Designing a minibinder against cofilin

The target is cofilin from Kluyveromyces lactis.

Target sequence: MSRSGVAVADESLNAFNDLKLGKKYKFILYALNDSKTEIIVKETSAEQDYDKFLEQLPENDCLYAVYDFEYELGNNEGKRSKIVFFTWSPDTAPVRSKMVYASSKDALRRALNGVSSDIQGTDFSEVAYESVLEKVSRAAGSH

Starting binder sequence: MSEYERRVRRMSREEFEREFREFLEDLFRRNGVRFTRRDAEAVRDEDQREKREFAIPHYRDFLERRRQ

All structures here, and the effect of every substitution, are computed predictions rather than measurements.

1. What does N31K/R34K do to the starting binder, whose N31 rests on target A102 and whose loop residue R34 forms salt bridges with target D91, D123 and E126? Result: predicted affinity rises, and this mutant becomes the running best. K31 adds a salt bridge to target D106, while K34 keeps those to D91 and D123 but lets go of E126. The added charge pair may explain the gain, though neither substitution is tested alone.

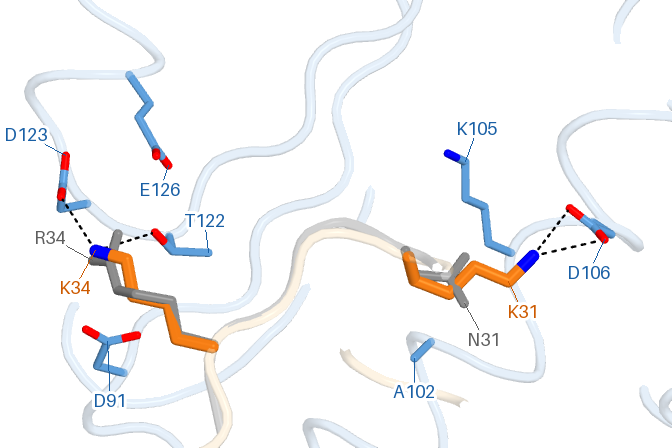
Binder substitutions N31K/R34K, old side chains in gray and new in orange, with target residues including D91, D106 and D123 in blue. Dashes in these pictures mark polar contacts in a single prediction; the discussion ignores those that don't recur across predictions.

2. Binder P57, in a loop, and R60, in helix 5, have no stable contact with cofilin. How does P57Q/R60F fare? Result: it ranks worse and is set aside. Q57 hydrogen-bonds to the backbone of target G5 and K36, and F60 meets target S103. However, the binder shifts, parting its L27 from target M99 and its F28 from target V95. The new contacts may not repay that lost hydrophobic packing.

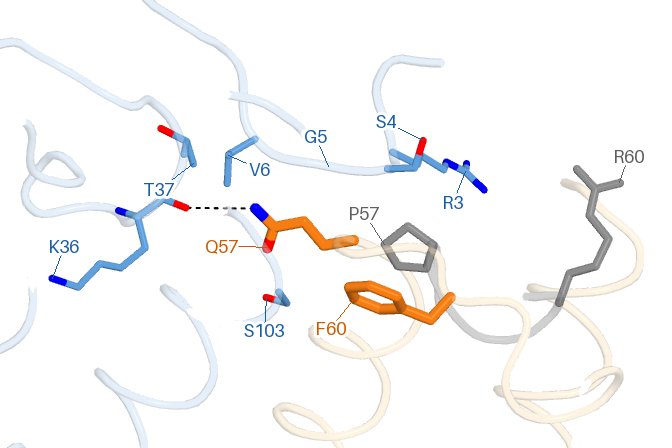
P57Q/R60F near target G5, K36 and S103, with the old binder overlaid on the new pose.

3. What follows from G32T/H58L/D61E, given that binder G32 grazes target Q120 and T122, H58 lies against target S4, and D61 has no lasting partner? Result: predicted affinity is about unchanged, and the running best stands. L58 and E61 both reach target R3, the latter through a salt bridge, while T32 stays peripheral. Binder L27 and F28 again lose packing, so gains and losses may cancel.

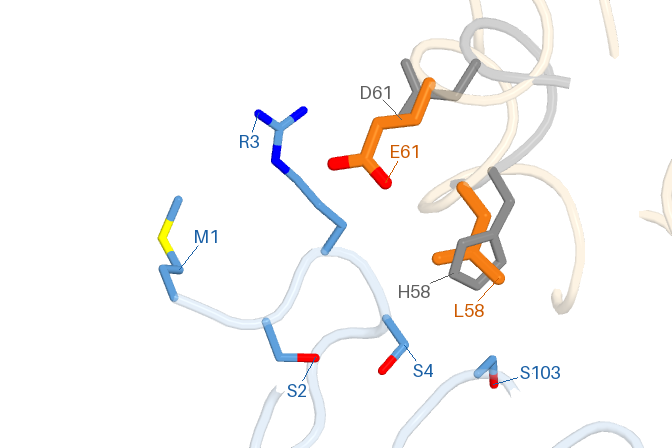
H58L/D61E beside target R3, S4 and S103.

4. In binder helix 2, F20 touches target M99, and L27 covers target M99, A102 and S103. What happens with F20V/L27S/P57W, which also replaces the non-contacting proline? Result: the mutant is expected to be a far weaker binder and is dropped. It cannot be placed reliably on cofilin. Shrinking one hydrophobic side chain and making another polar probably strips the cover from target M99, although the tryptophan may contribute.

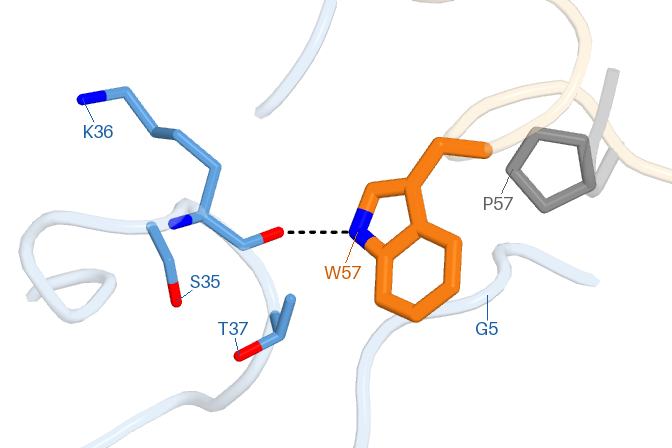
P57W near target G5, S35, K36 and T37, with the old binder overlaid on the new pose.

5. How does L27N/V33N/A42Y compare, when binder L27 sits on target M99, A102 and S103, V33 on target S89 and K98, and A42 on target V95? Result: predicted affinity falls sharply, so none is kept. N27 retains only target M99, N33 hydrogen-bonds to target S89 and D91, and Y42 stays on target V95. Burying polar amides in place of hydrocarbon likely costs more than the hydrogen bonds return, and the tyrosine's bulk could also matter.

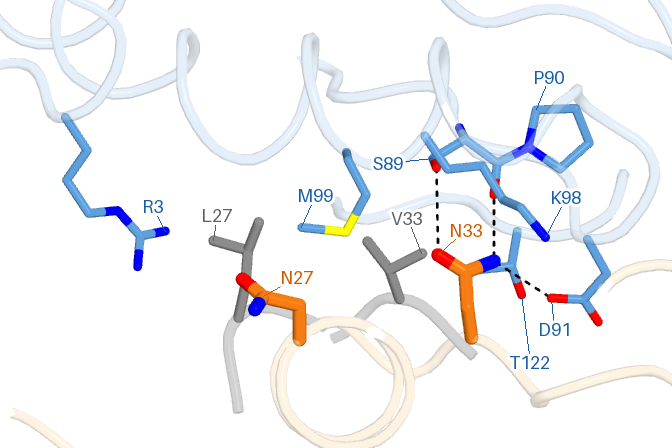
L27N/V33N with target S89, D91, K98 and M99.

6. S2E/L27F/P57E puts an aromatic ring where binder L27 meets target M99, A102 and S103, and acids at positions without steady contacts. What is the effect? Result: the mutant is predicted to bind more weakly and is discarded. F27 holds A102 and S103 but not M99, and binder K31 loses its salt bridge to target D106. The ring may fit this spot less well than leucine, but its effect is not isolated.

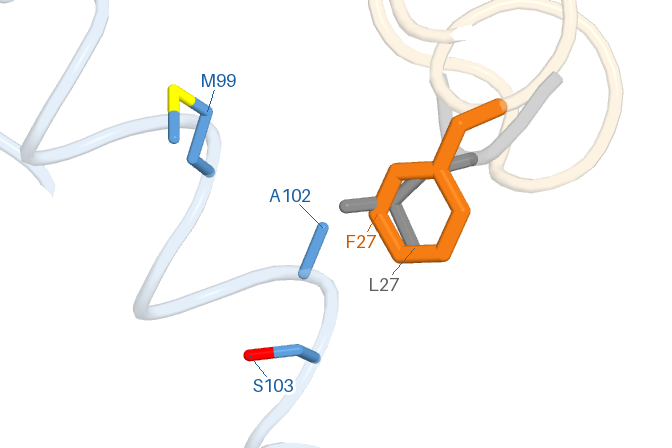
L27F against target M99, A102 and S103.

7. Binder F54, in helix 4, lies across target M99, V100 and S103, while A42, in helix 3, touches target V95. Where does A42L/F54V rank? Result: far worse, leaving the running best in place. No dependable binding arrangement emerges. Valine is probably too short to span the patch that phenylalanine covers, and leucine may crowd a space that suits alanine.

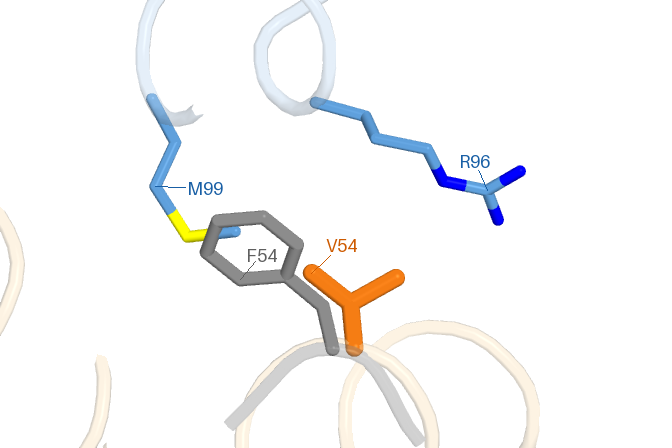
F54V near target R96 and M99, with the old binder overlaid on the new pose.

8. What about L27F/R38F, which replaces the binder leucine on target M99, A102 and S103 along with an arginine that only brushes target T92? Result: predicted affinity falls, and the pair is not kept. F38 finds no stable partner, F27 misses target M99, and the bridge from binder K31 to target D106 disappears. These losses echo mutant 6, which points toward L27F as a shared cause.

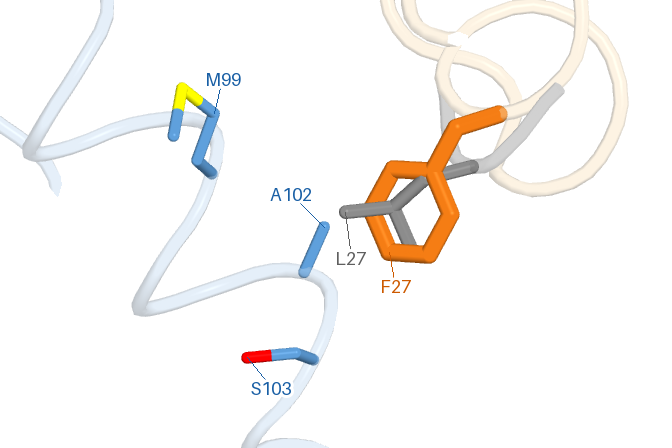
L27F alongside target M99, A102 and S103.

9. Binder K31 touches target A102 and pairs with target D106, whereas P57 has no steady contact. What does K31Y/P57A bring? Result: it ranks worse, so the running best holds. Y31 lies against target A102 and K105 and makes a hydrogen bond to D106 in place of the salt bridge. The binder also moves, and its L27, F28 and V33 each lose some packing, which may account for the decline.

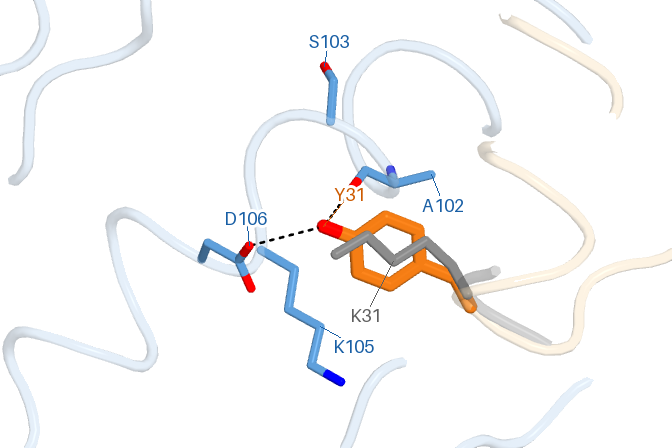
K31Y with target A102, K105 and D106.

10. Neither D45 nor P57 of the binder steadily touches cofilin, so what comes of D45N/P57F? Result: the mutant is expected to be a weaker binder and is left behind. N45 stays unengaged, while F57 settles on target G5, V6 and T37. The binder repositions, taking L27 off target M99 and S103 and bringing K31 near the similarly positive target R3 and K105. The new foothold seems to come at the expense of helix 2.

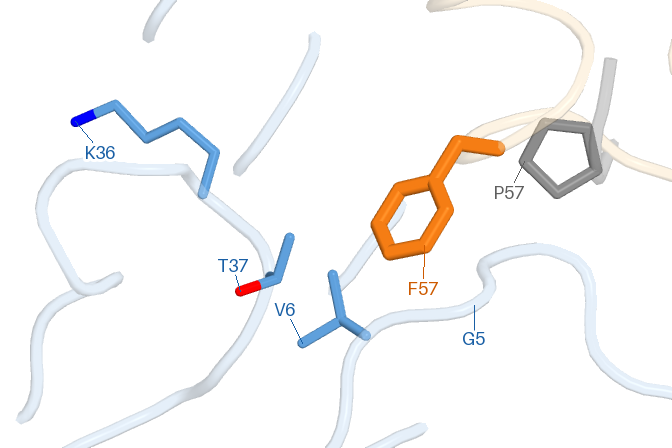
P57F near target G5, V6 and T37, with the old binder overlaid on the new pose.

11. Binder K31 pairs with target D106, K34 pairs with target D91 and D123, and R10, in helix 1, has no stable contact. How does R10G/K31N/K34R fare? Result: it ranks slightly better and becomes the running best. N31 gives up the salt bridge but hydrogen-bonds to target K105, and R34 keeps the lysine's acidic partners. This reverses mutant 1, leaving R10G as the only difference from the start. Since G10 has no steady partner either, the contacts do not explain the gain.

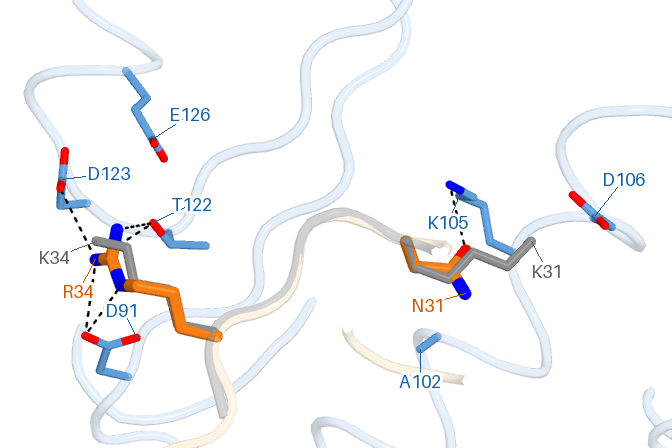
K31N/K34R with target D91, K105, D106 and D123.

12. What does F54T/P57Q do, with binder F54 covering target M99, V100 and S103, and P57 now skimming target R3? Result: the mutant is predicted to bind far more weakly and is rejected. T54 hydrogen-bonds to target R96, which loses its salt bridge with binder E50, and Q57 bonds to the backbone of target S35. As in mutant 7, removing the ring from a largely hydrophobic patch is the likeliest cause, though it is not the only change.

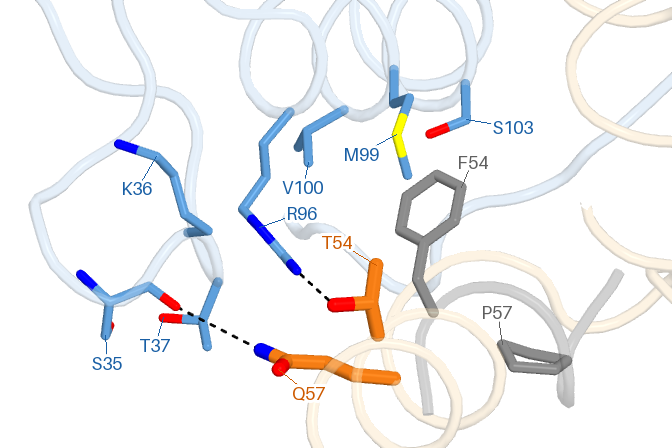
F54T/P57Q with target S35, R96, M99 and V100.

13. Binder L24 leans on target M99, and F28 has been nestled against the target helix around K98 and M99. What is the outcome of L24Y/F28D? Result: predicted affinity falls steeply, and the running best is unchanged. The binder's placement becomes too uncertain to read contacts from. Aspartate would bring a charge into a nonpolar contact, which is usually costly, and tyrosine may be too large for the leucine's place.

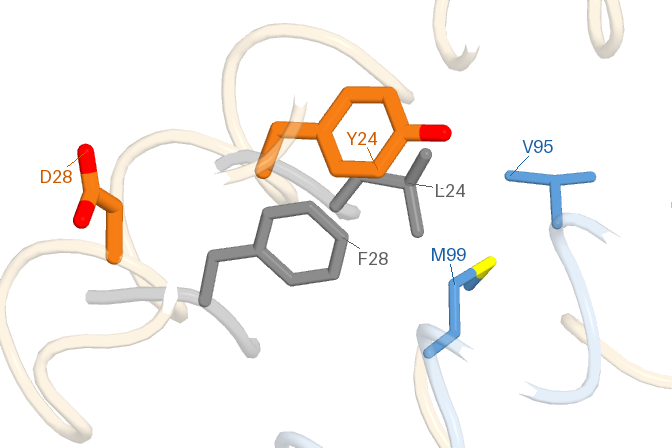
L24Y/F28D near target V95 and M99, with the old binder overlaid on the new pose.

14. The binder's M1 and its loop residue E46 both lack a lasting contact with cofilin. How does M1E/E46M compare? Result: it is predicted to bind more tightly and takes over as the running best. M46 packs against target R96 and M99, while E1 stays out of the interface. A flexible, nonpolar methionine plausibly extends the hydrophobic contact around target M99, though a contribution from M1E cannot be excluded.

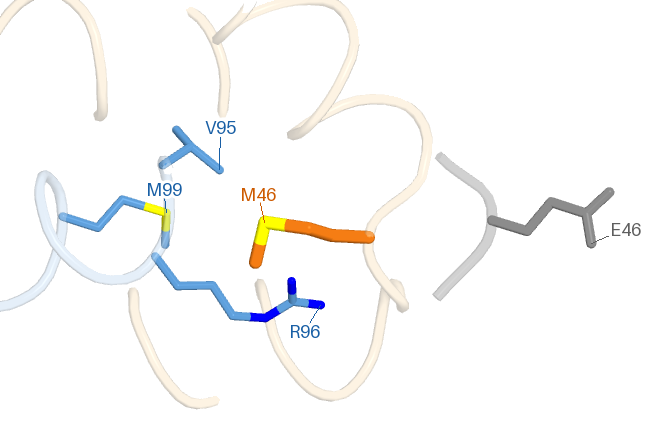
E46M near target V95, R96 and M99, with the old binder overlaid on the new pose.

15. What happens with T36S/V43F/H58R, where binder T36 touches target D91, V43 touches target V95, and H58 touches target S4 and S103? Result: the mutant ranks far worse and is not carried forward. S36 leaves D91, F43 only grazes V95, and R58 hydrogen-bonds to S103 but loses S4. Binder N31 and R34 also give up hydrogen bonds. Phenylalanine may fit poorly where valine sat, but the blame cannot be assigned to one substitution.

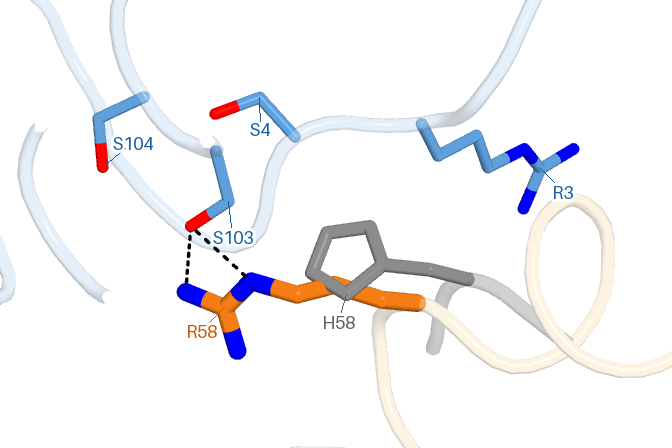
H58R with target R3, S4 and S103.

16. Binder T36 rests on target D91, and E50 both packs against target R96 and forms a salt bridge with it. What does T36D/E50D change? Result: predicted affinity stays about level, and the running best is retained. The shorter D50 keeps the salt bridge without the packing, suggesting that charge matters more than length here. D36 leaves target D91 at no evident cost, so the same loss probably does not explain mutant 15.

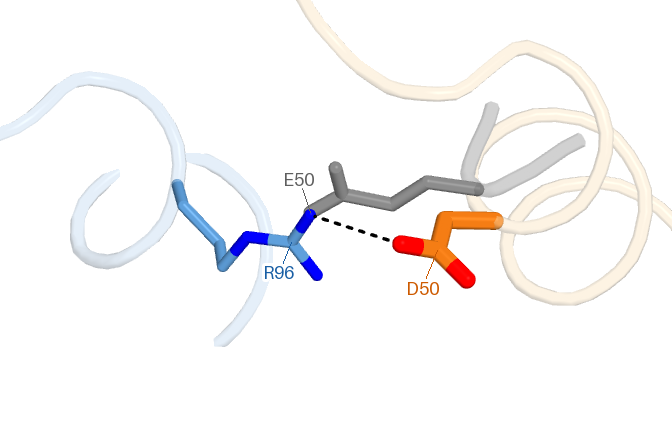
E50D beside target R96.

The best design overall is mutant 14, which differs from the start by M1E/R10G/E46M. It ranks far better than the start, and its interface is predicted with confidence.

Final binder sequence: ESEYERRVRGMSREEFEREFREFLEDLFRRNGVRFTRRDAEAVRDMDQREKREFAIPHYRDFLERRRQ

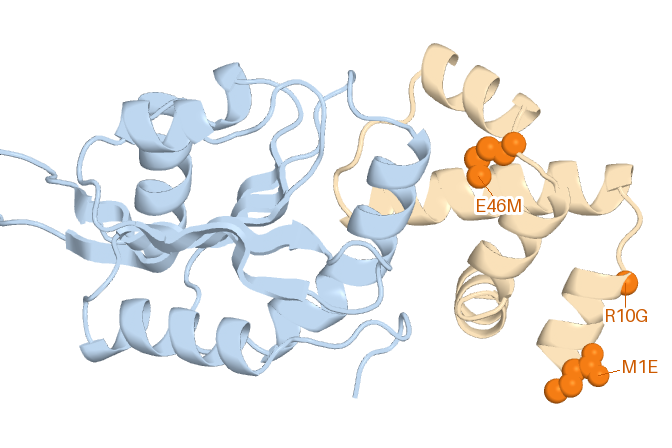
The whole final complex, with the target in pale blue, the binder in pale orange and the side chains that differ from the start as orange spheres.

The predictions favor a binder that lays hydrophobic side chains over the target helix from V95 to S103, centered on M99. Binder L24, L27, F28 and F54 form that cover, with leucine favored at 27 and aromatic rings at 28 and 54. Methionine at 46 appears to extend it, and the compact A42 and V43 fit against target V95.

Around this core, the predictions favor complementary charges: arginine or lysine at binder position 34 for target D91 and D123, and glutamate or aspartate at 50 for target R96. Binder D39, never varied, pairs with target K98. Binder position 31 accommodates asparagine or lysine beside target A102.

They disfavor small or polar replacements in the core, bulky residues at binder positions 42 and 43, and new edge contacts that displace helix 2. Every mutant that replaces binder P57 also ranks worse, perhaps because proline shapes its loop. Each of these cautions is inferred from substitutions made in combination.